The target is a PIN domain-containing protein from Pyrobaculum.

Target sequence: MTRGVVLGILDGELADVEREIVSGRLIPYISAVNLAEVEYVLRRRAGAEAASRVVDLLTKSRVFKVVDRLELHRAAAECKCKNAVAIGDCYAIALACLLGVKAYFRREVELERVVKRNRELEDVVYFI

Starting binder sequence: RDELVIKESKNRLDVSVGKNRVVIERDDDGKVHVRIELDGETIERTFDDIDVEIDHFVFPDGDNATVLVAVISNDDPGAHPNVFYAARYRLRR

This is the structural model for those sequences.
Amino acid sequence: MTRGVVLGILDGELADVEREIVSGRLIPYISAVNLAEVEYVLRRRAGAEAASRVVDLLTKSRVFKVVDRLELHRAAAECKCKNAVAIGDCYAIALACLLGVKAYFRREVELERVVKRNRELEDVVYFI
Amino acid sequence: RDELVIKESKNRLDVSVGKNRVVIERDDDGKVHVRIELDGETIERTFDDIDVEIDHFVFPDGDNATVLVAVISNDDPGAHPNVFYAARYRLRR
């Protein structure tokens, strides 16, 4: 999962995705890097104390599986070298590839262009 | 306009925002029952673990806020997935 999807759930914009997670039909994975992105955005929006509490609830609830492995970092670096994609997005793509699942993304015009022109990314990226 | 309503007692936490609602209740047998109403779907979970922590937190964010509700197992890394619920609402000014 990407920063944008996690924030969209917290913002009430992705009720279908939240419903799938709460029901147990979807068990989302997130890289530690993408979780750090969630935290820094929340720190900017709501201050350090509130951001820490939200991230703590996300991790303690274990609704999200947090991944921080050397092979993920290597795969993200490869993705970054091959594609005009931000490093955080490369982590989400790399994680999906390693797990054999889809990477959930919010729609963005620039990213959609990159994915549309690259069959390997199109097979992995799921826009919600 | 949707508003946050929290009703909390010794054995029950009831949190609603509009049509979305989570009710967490400890029964006399020591079980924890969770009922979530989210966009017209009802989801029910039951936990037999008496060491379950129930937590909620409201974080304000400009003109809006989000309520988070979680059911957390404290002692079992292999436990069933816990419950996490988020609902956003506009703060009254």

All structures and binding effects described here are computed predictions, not experimental measurements.

The first trial makes the substitution F84Q in the starting binder, which serves as the reference until a variant improves on it. F84, on strand 8, rests against the target's L10, L58 and V63. Predicted binding is sharply reduced, and the variant cannot be placed on the target with confidence. A polar amide is probably a poor partner for these hydrophobic side chains, so F84 stays.

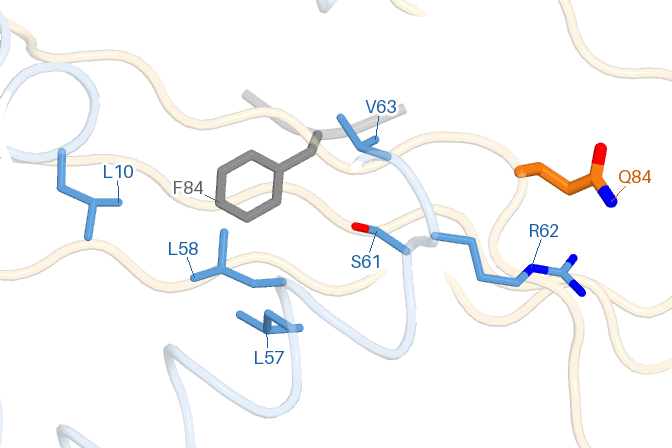
F84Q laid onto the reference pose near the target's L10, L58 and V63, with the old side chain in gray, the new one in orange and target residues in blue. Throughout, dashed lines are the polar contacts of just the one model drawn; some don't hold up in repeat predictions, and the text doesn't count them.

Next comes R88K, on the same strand. The binder's R88 lies against the target's D11 and forms a salt bridge with it, while also sitting near the like charge of the target's R45. Predicted binding is essentially unchanged. Lysine still touches D11, though both the salt bridge and the close approach to R45 disappear. Another long, positive side chain seems to serve about as well, and the reference keeps its arginine.

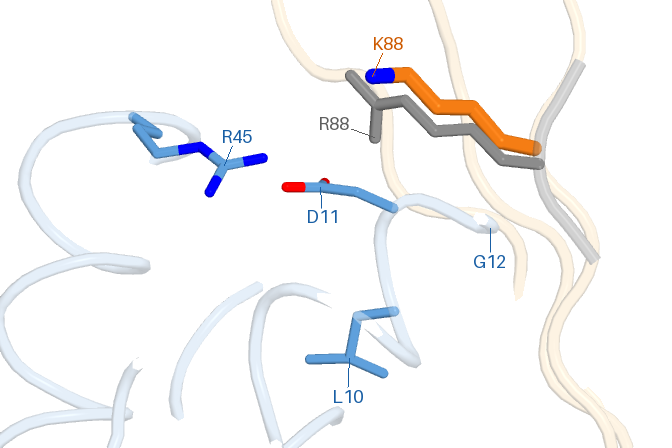
R88K beside the target's D11 and R45.

F57W enlarges an aromatic residue on strand 6 that covers A50, R53 and V54 of a target helix. The substitution is predicted to weaken binding. Tryptophan meets the same residues, while the binder's D61 stops packing against the target's R45. The larger ring may nudge the strand without finding anything new to cover.

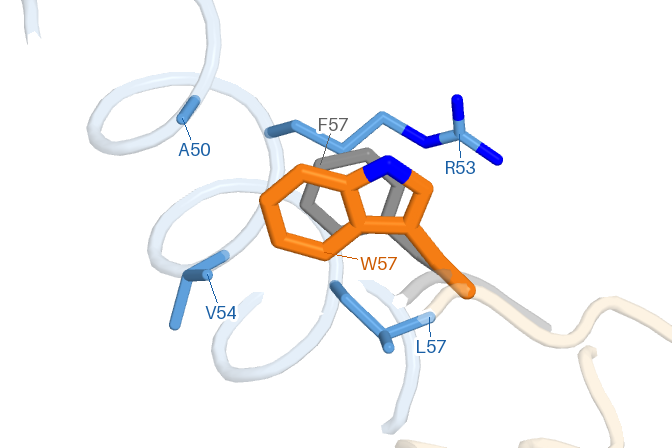
F57W with the target's A50, R53 and V54.

Two positions along, F59Y adds a hydroxyl to a ring that contacts the target's L42, A46, A50 and V54. Predicted affinity rises, and this variant becomes the reference. In this model the tyrosine touches L42 and V54 but not the alanines, and no new hydrogen bond appears. The contacts do not explain the gain.

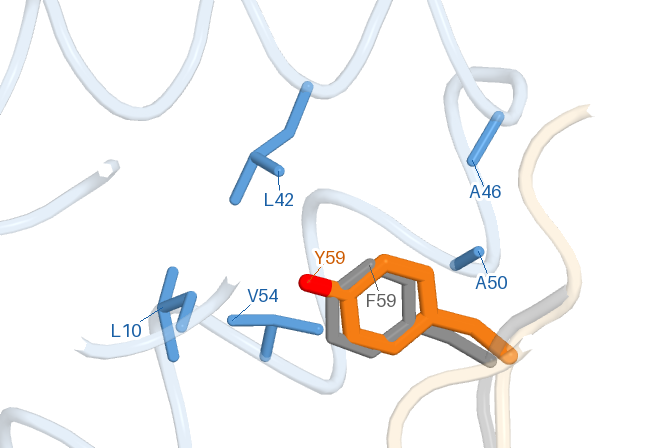
F59Y among the target's L42, A46, A50 and V54.

With Y59 in place, R88H replaces the arginine that pairs with the target's D11. Predicted affinity falls steeply. Histidine still touches D11 and hydrogen-bonds to its backbone, but makes no salt bridge. Since lysine was tolerated without that bridge, the likelier problem is that histidine is shorter and mostly neutral, offering little positive charge near the aspartate.

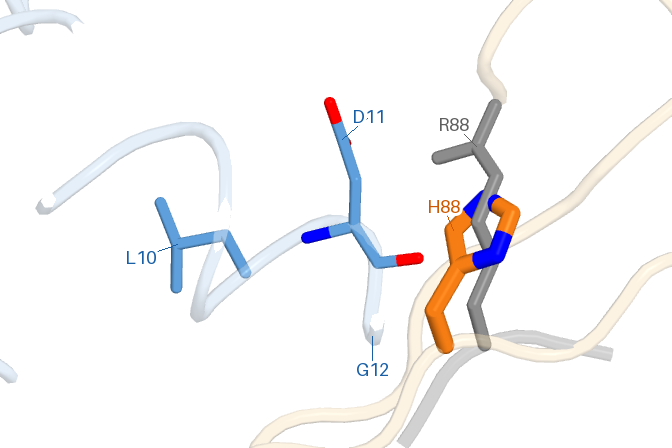
R88H next to the target's L10, D11 and G12.

On strand 4, I36S changes an isoleucine that leans on the target's V22. Predicted binding is reduced. Serine only grazes the valine, and being small and polar, it probably leaves that hydrophobic surface poorly covered.

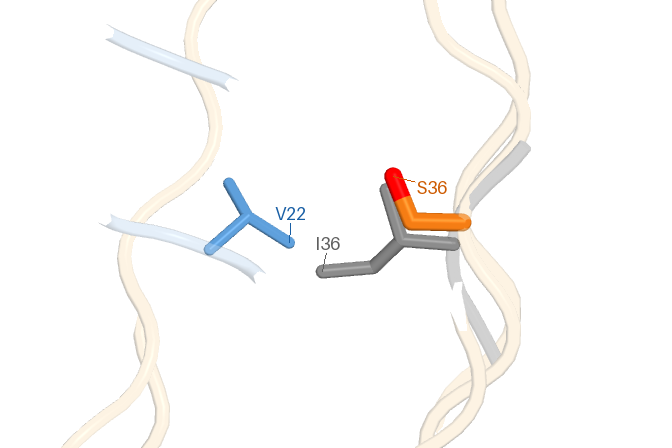
I36S opposite the target's V22.

I36V tries valine at the same contact with the target's V22. This time predicted binding holds about level. Valine maintains the contact, suggesting that a branched hydrophobic side chain is enough here, even with one carbon fewer. With nothing gained, the reference retains I36.

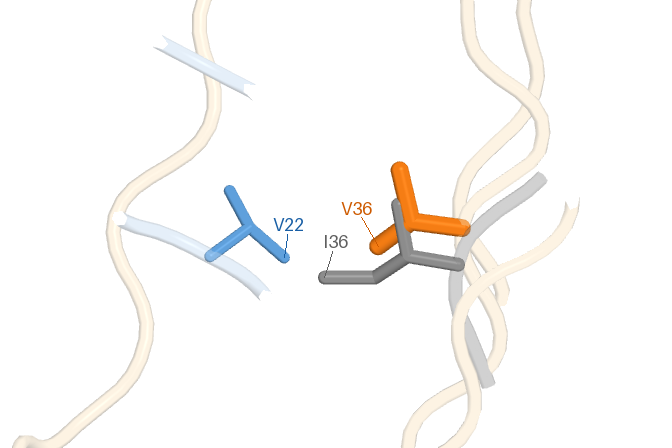
I36V opposite the target's V22.

The following trial, I43D, is on strand 5, where the isoleucine sits against the target's V22 and S23. Predicted affinity falls. Aspartate makes no lasting contact with the target. A short, charged side chain presumably favors water over the valine's surface, so the packing is lost with nothing to replace it.

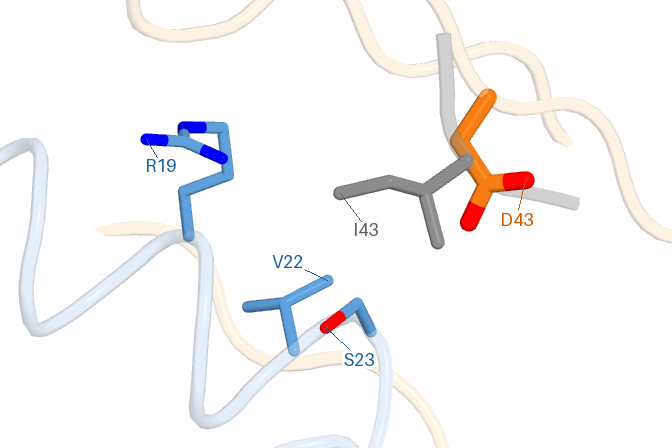
I43D near the target's R19, V22 and S23.

A86G removes the methyl group of a strand 8 alanine that touches the target's L10 and whose backbone hydrogen-bonds to the target's E18. The change is predicted to weaken binding. Glycine merely brushes the target's I9, L10, G12 and E18. Other contacts shift too: the binder's E41 loses its salt bridge to the target's R25, and Y59 trades the target's L42 for A46 and A50. The methyl probably fills a small space, and glycine's flexibility may also loosen the strand.

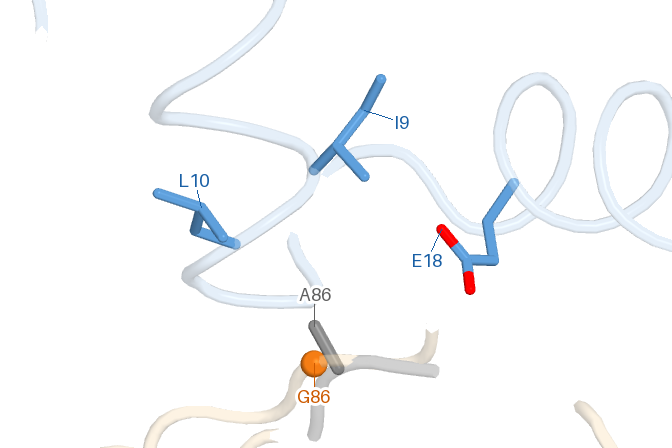
A86G with the target's I9, L10 and E18.

Next door, Y85L replaces a tyrosine that has only glancing contact with the target's E18. Predicted binding is improved, so L85 joins Y59 in the reference. Leucine is just as marginal against E18, while the binder's I36 loses contact with the target's V22 and the binder's S73 loses a backbone hydrogen bond to the target's R62. These contacts offer no explanation for the improvement.

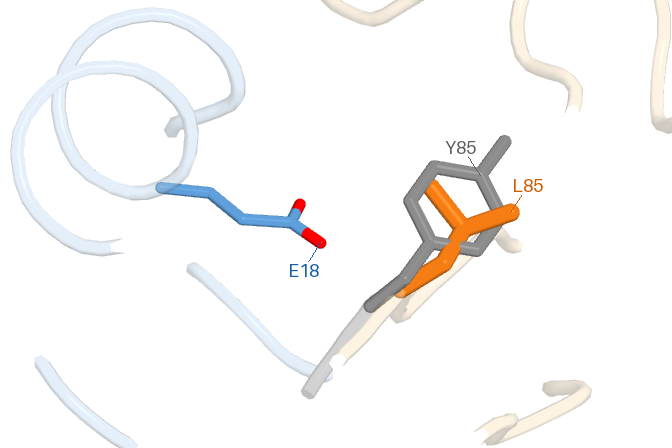
Y85L near the target's E18.

R88H is now tried in this updated background, where the arginine still bridges to the target's D11 and lies near the target's R45. Once again, predicted binding is greatly reduced. Histidine touches D11 without a salt bridge, and the binder's D39 loses a backbone hydrogen bond to the target's R19. The repeat supports the idea that this position needs reach and positive charge.

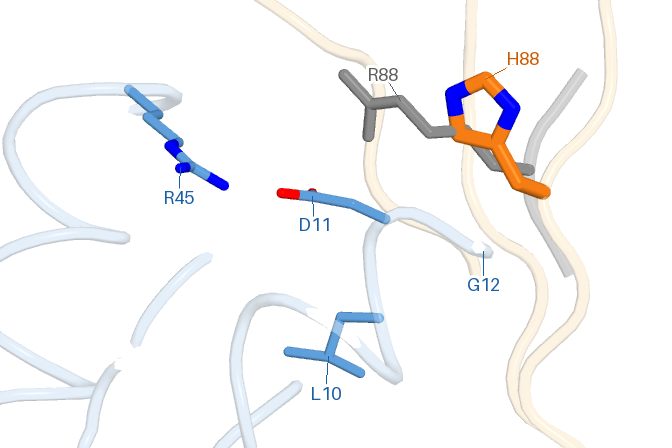
R88H with the target's D11, G12 and R45.

R88I puts a branched hydrophobic residue in place of that same partner of the target's D11. Predicted affinity drops drastically, and no reliable binding pose emerges. Isoleucine has no charge to offer the aspartate, which fits the pattern so far: of the residues tried here, only the long, basic ones do well.

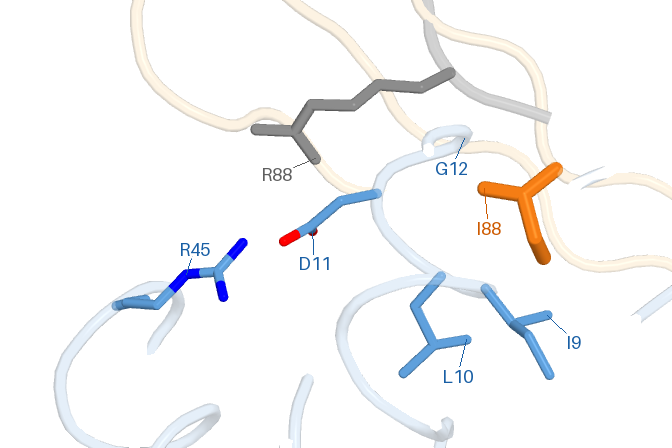
R88I laid onto the reference pose, near the target's D11 and R45.

On strand 7, A70I enlarges an alanine that only just reaches the target's L57 and S61. Predicted binding is reduced. Isoleucine does pack against both, and the binder's E53 gains a salt bridge to the target's K60, but the binder's L68 loses contact with the target's V54. The extra bulk may prop the sheet away from the helix, so that closer contact in one place costs fit in another.

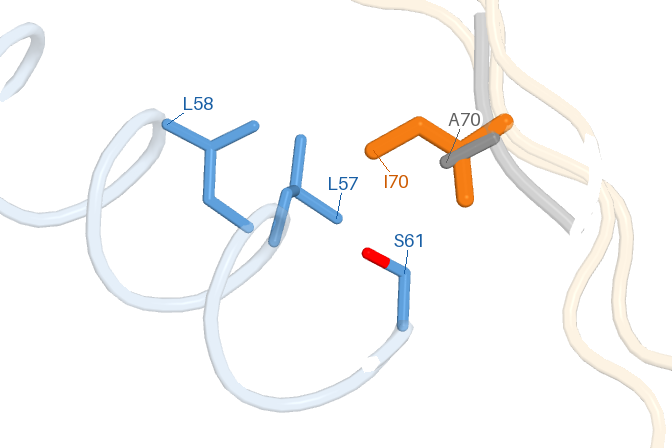
A70I facing the target's L57, L58 and S61.

P81G alters a loop proline that lightly brushes the target's R62. This substitution is predicted to weaken binding. Glycine has no persistent contact with the target, but so small a loss says little about the result. Proline may matter more for holding the loop in shape.

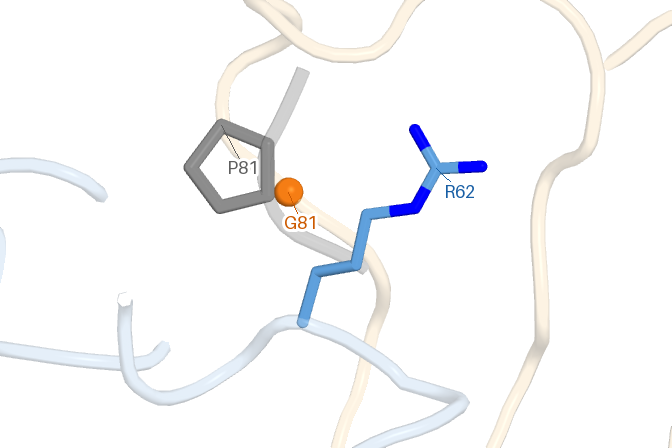
P81G near the target's R62.

A86Q returns to the strand 8 alanine, which in the current reference touches the target's I9 and L10 and makes a backbone hydrogen bond to the target's E18. Predicted affinity falls a long way. Glutamine nonetheless packs against all three and hydrogen-bonds to E18 and the backbone of I9, while the binder's D61 stops packing on the target's R45. The added contacts do not account for the drop, though a long polar side chain may be costly to bury in a tight space. Together with the glycine result, this suggests a site sized for alanine.

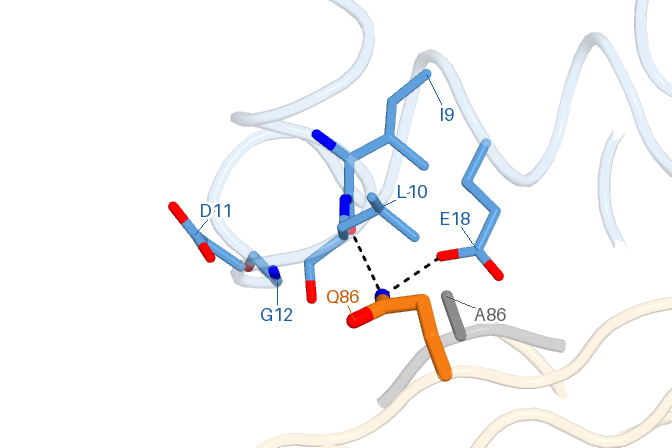
A86Q with the target's I9, L10 and E18.

F84L revisits a phenylalanine that in the current reference lies against the target's E18, I21, V22 and V63, largely different neighbors from those it started with. The substitution is predicted to strengthen binding, and the variant becomes the reference. Leucine settles against the target's L57 and L58. Elsewhere, the binder's E53, I72 and S73 gain contacts with the target's K60, S61 and R62 respectively, while the binder's D55 leaves the target's L57. Unlike glutamine, leucine keeps the position hydrophobic, and its smaller size may let the sheet sit more snugly on this helix.

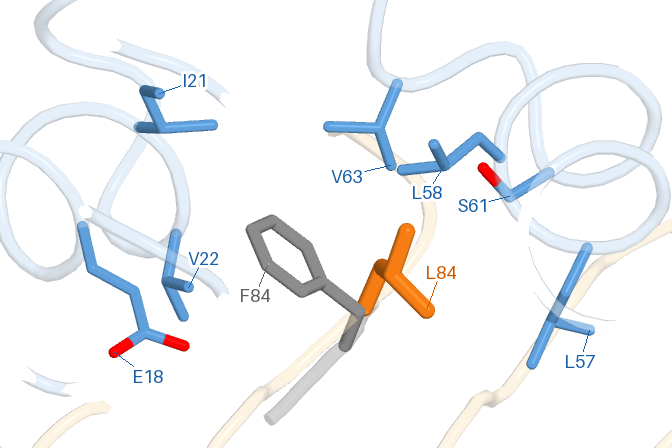
F84L among the target's I21, V22, L57, L58 and V63.

The best design overall carries F59Y/F84L/Y85L. Its predicted binding is greatly improved over the starting binder's, and its interface is modelled with confidence.

Final binder sequence: RDELVIKESKNRLDVSVGKNRVVIERDDDGKVHVRIELDGETIERTFDDIDVEIDHFVYPDGDNATVLVAVISNDDPGAHPNVLLAARYRLRR

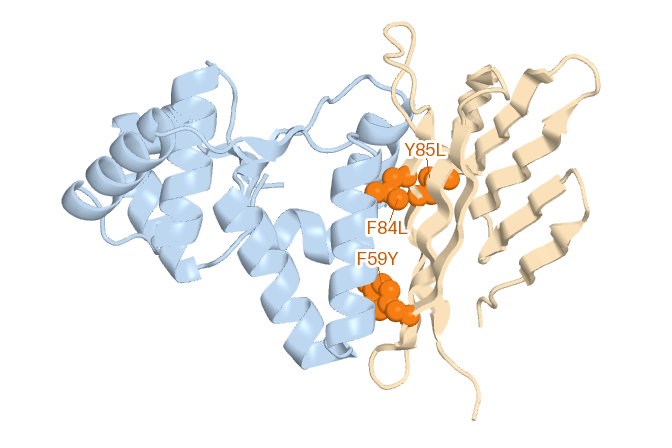
The final complex, with the target in pale blue, the binder in pale orange and the side chains that differ from the start as orange spheres.

For this target, the predictions favor a sheet that lays well-fitted hydrophobic side chains across its helices. Binder positions 57 and 59 cover the target's L42, A46, A50, R53 and V54, with phenylalanine preferred to tryptophan at 57 and tyrosine to phenylalanine at 59. Position 84 does best as leucine, against the target's L57 and L58. Around the target's V22, the models favor isoleucine or valine at 36, isoleucine at 43 and leucine at 85, which reaches that valine in the final complex. Alanine suits 70 and 86, and proline suits the loop at 81.

Charge complements this packing. Position 88 is best served by arginine or lysine facing the target's D11. The final model also pairs the binder's D39 and E41 with the target's R19, and the binder's D61 with the target's R45, though no trial tests these directly. The predictions argue against histidine or isoleucine at 88, polar residues at 36, 43 and 84, glycine at 81 and 86, and extra bulk at 57, 70 and 86, even when it brings new contacts.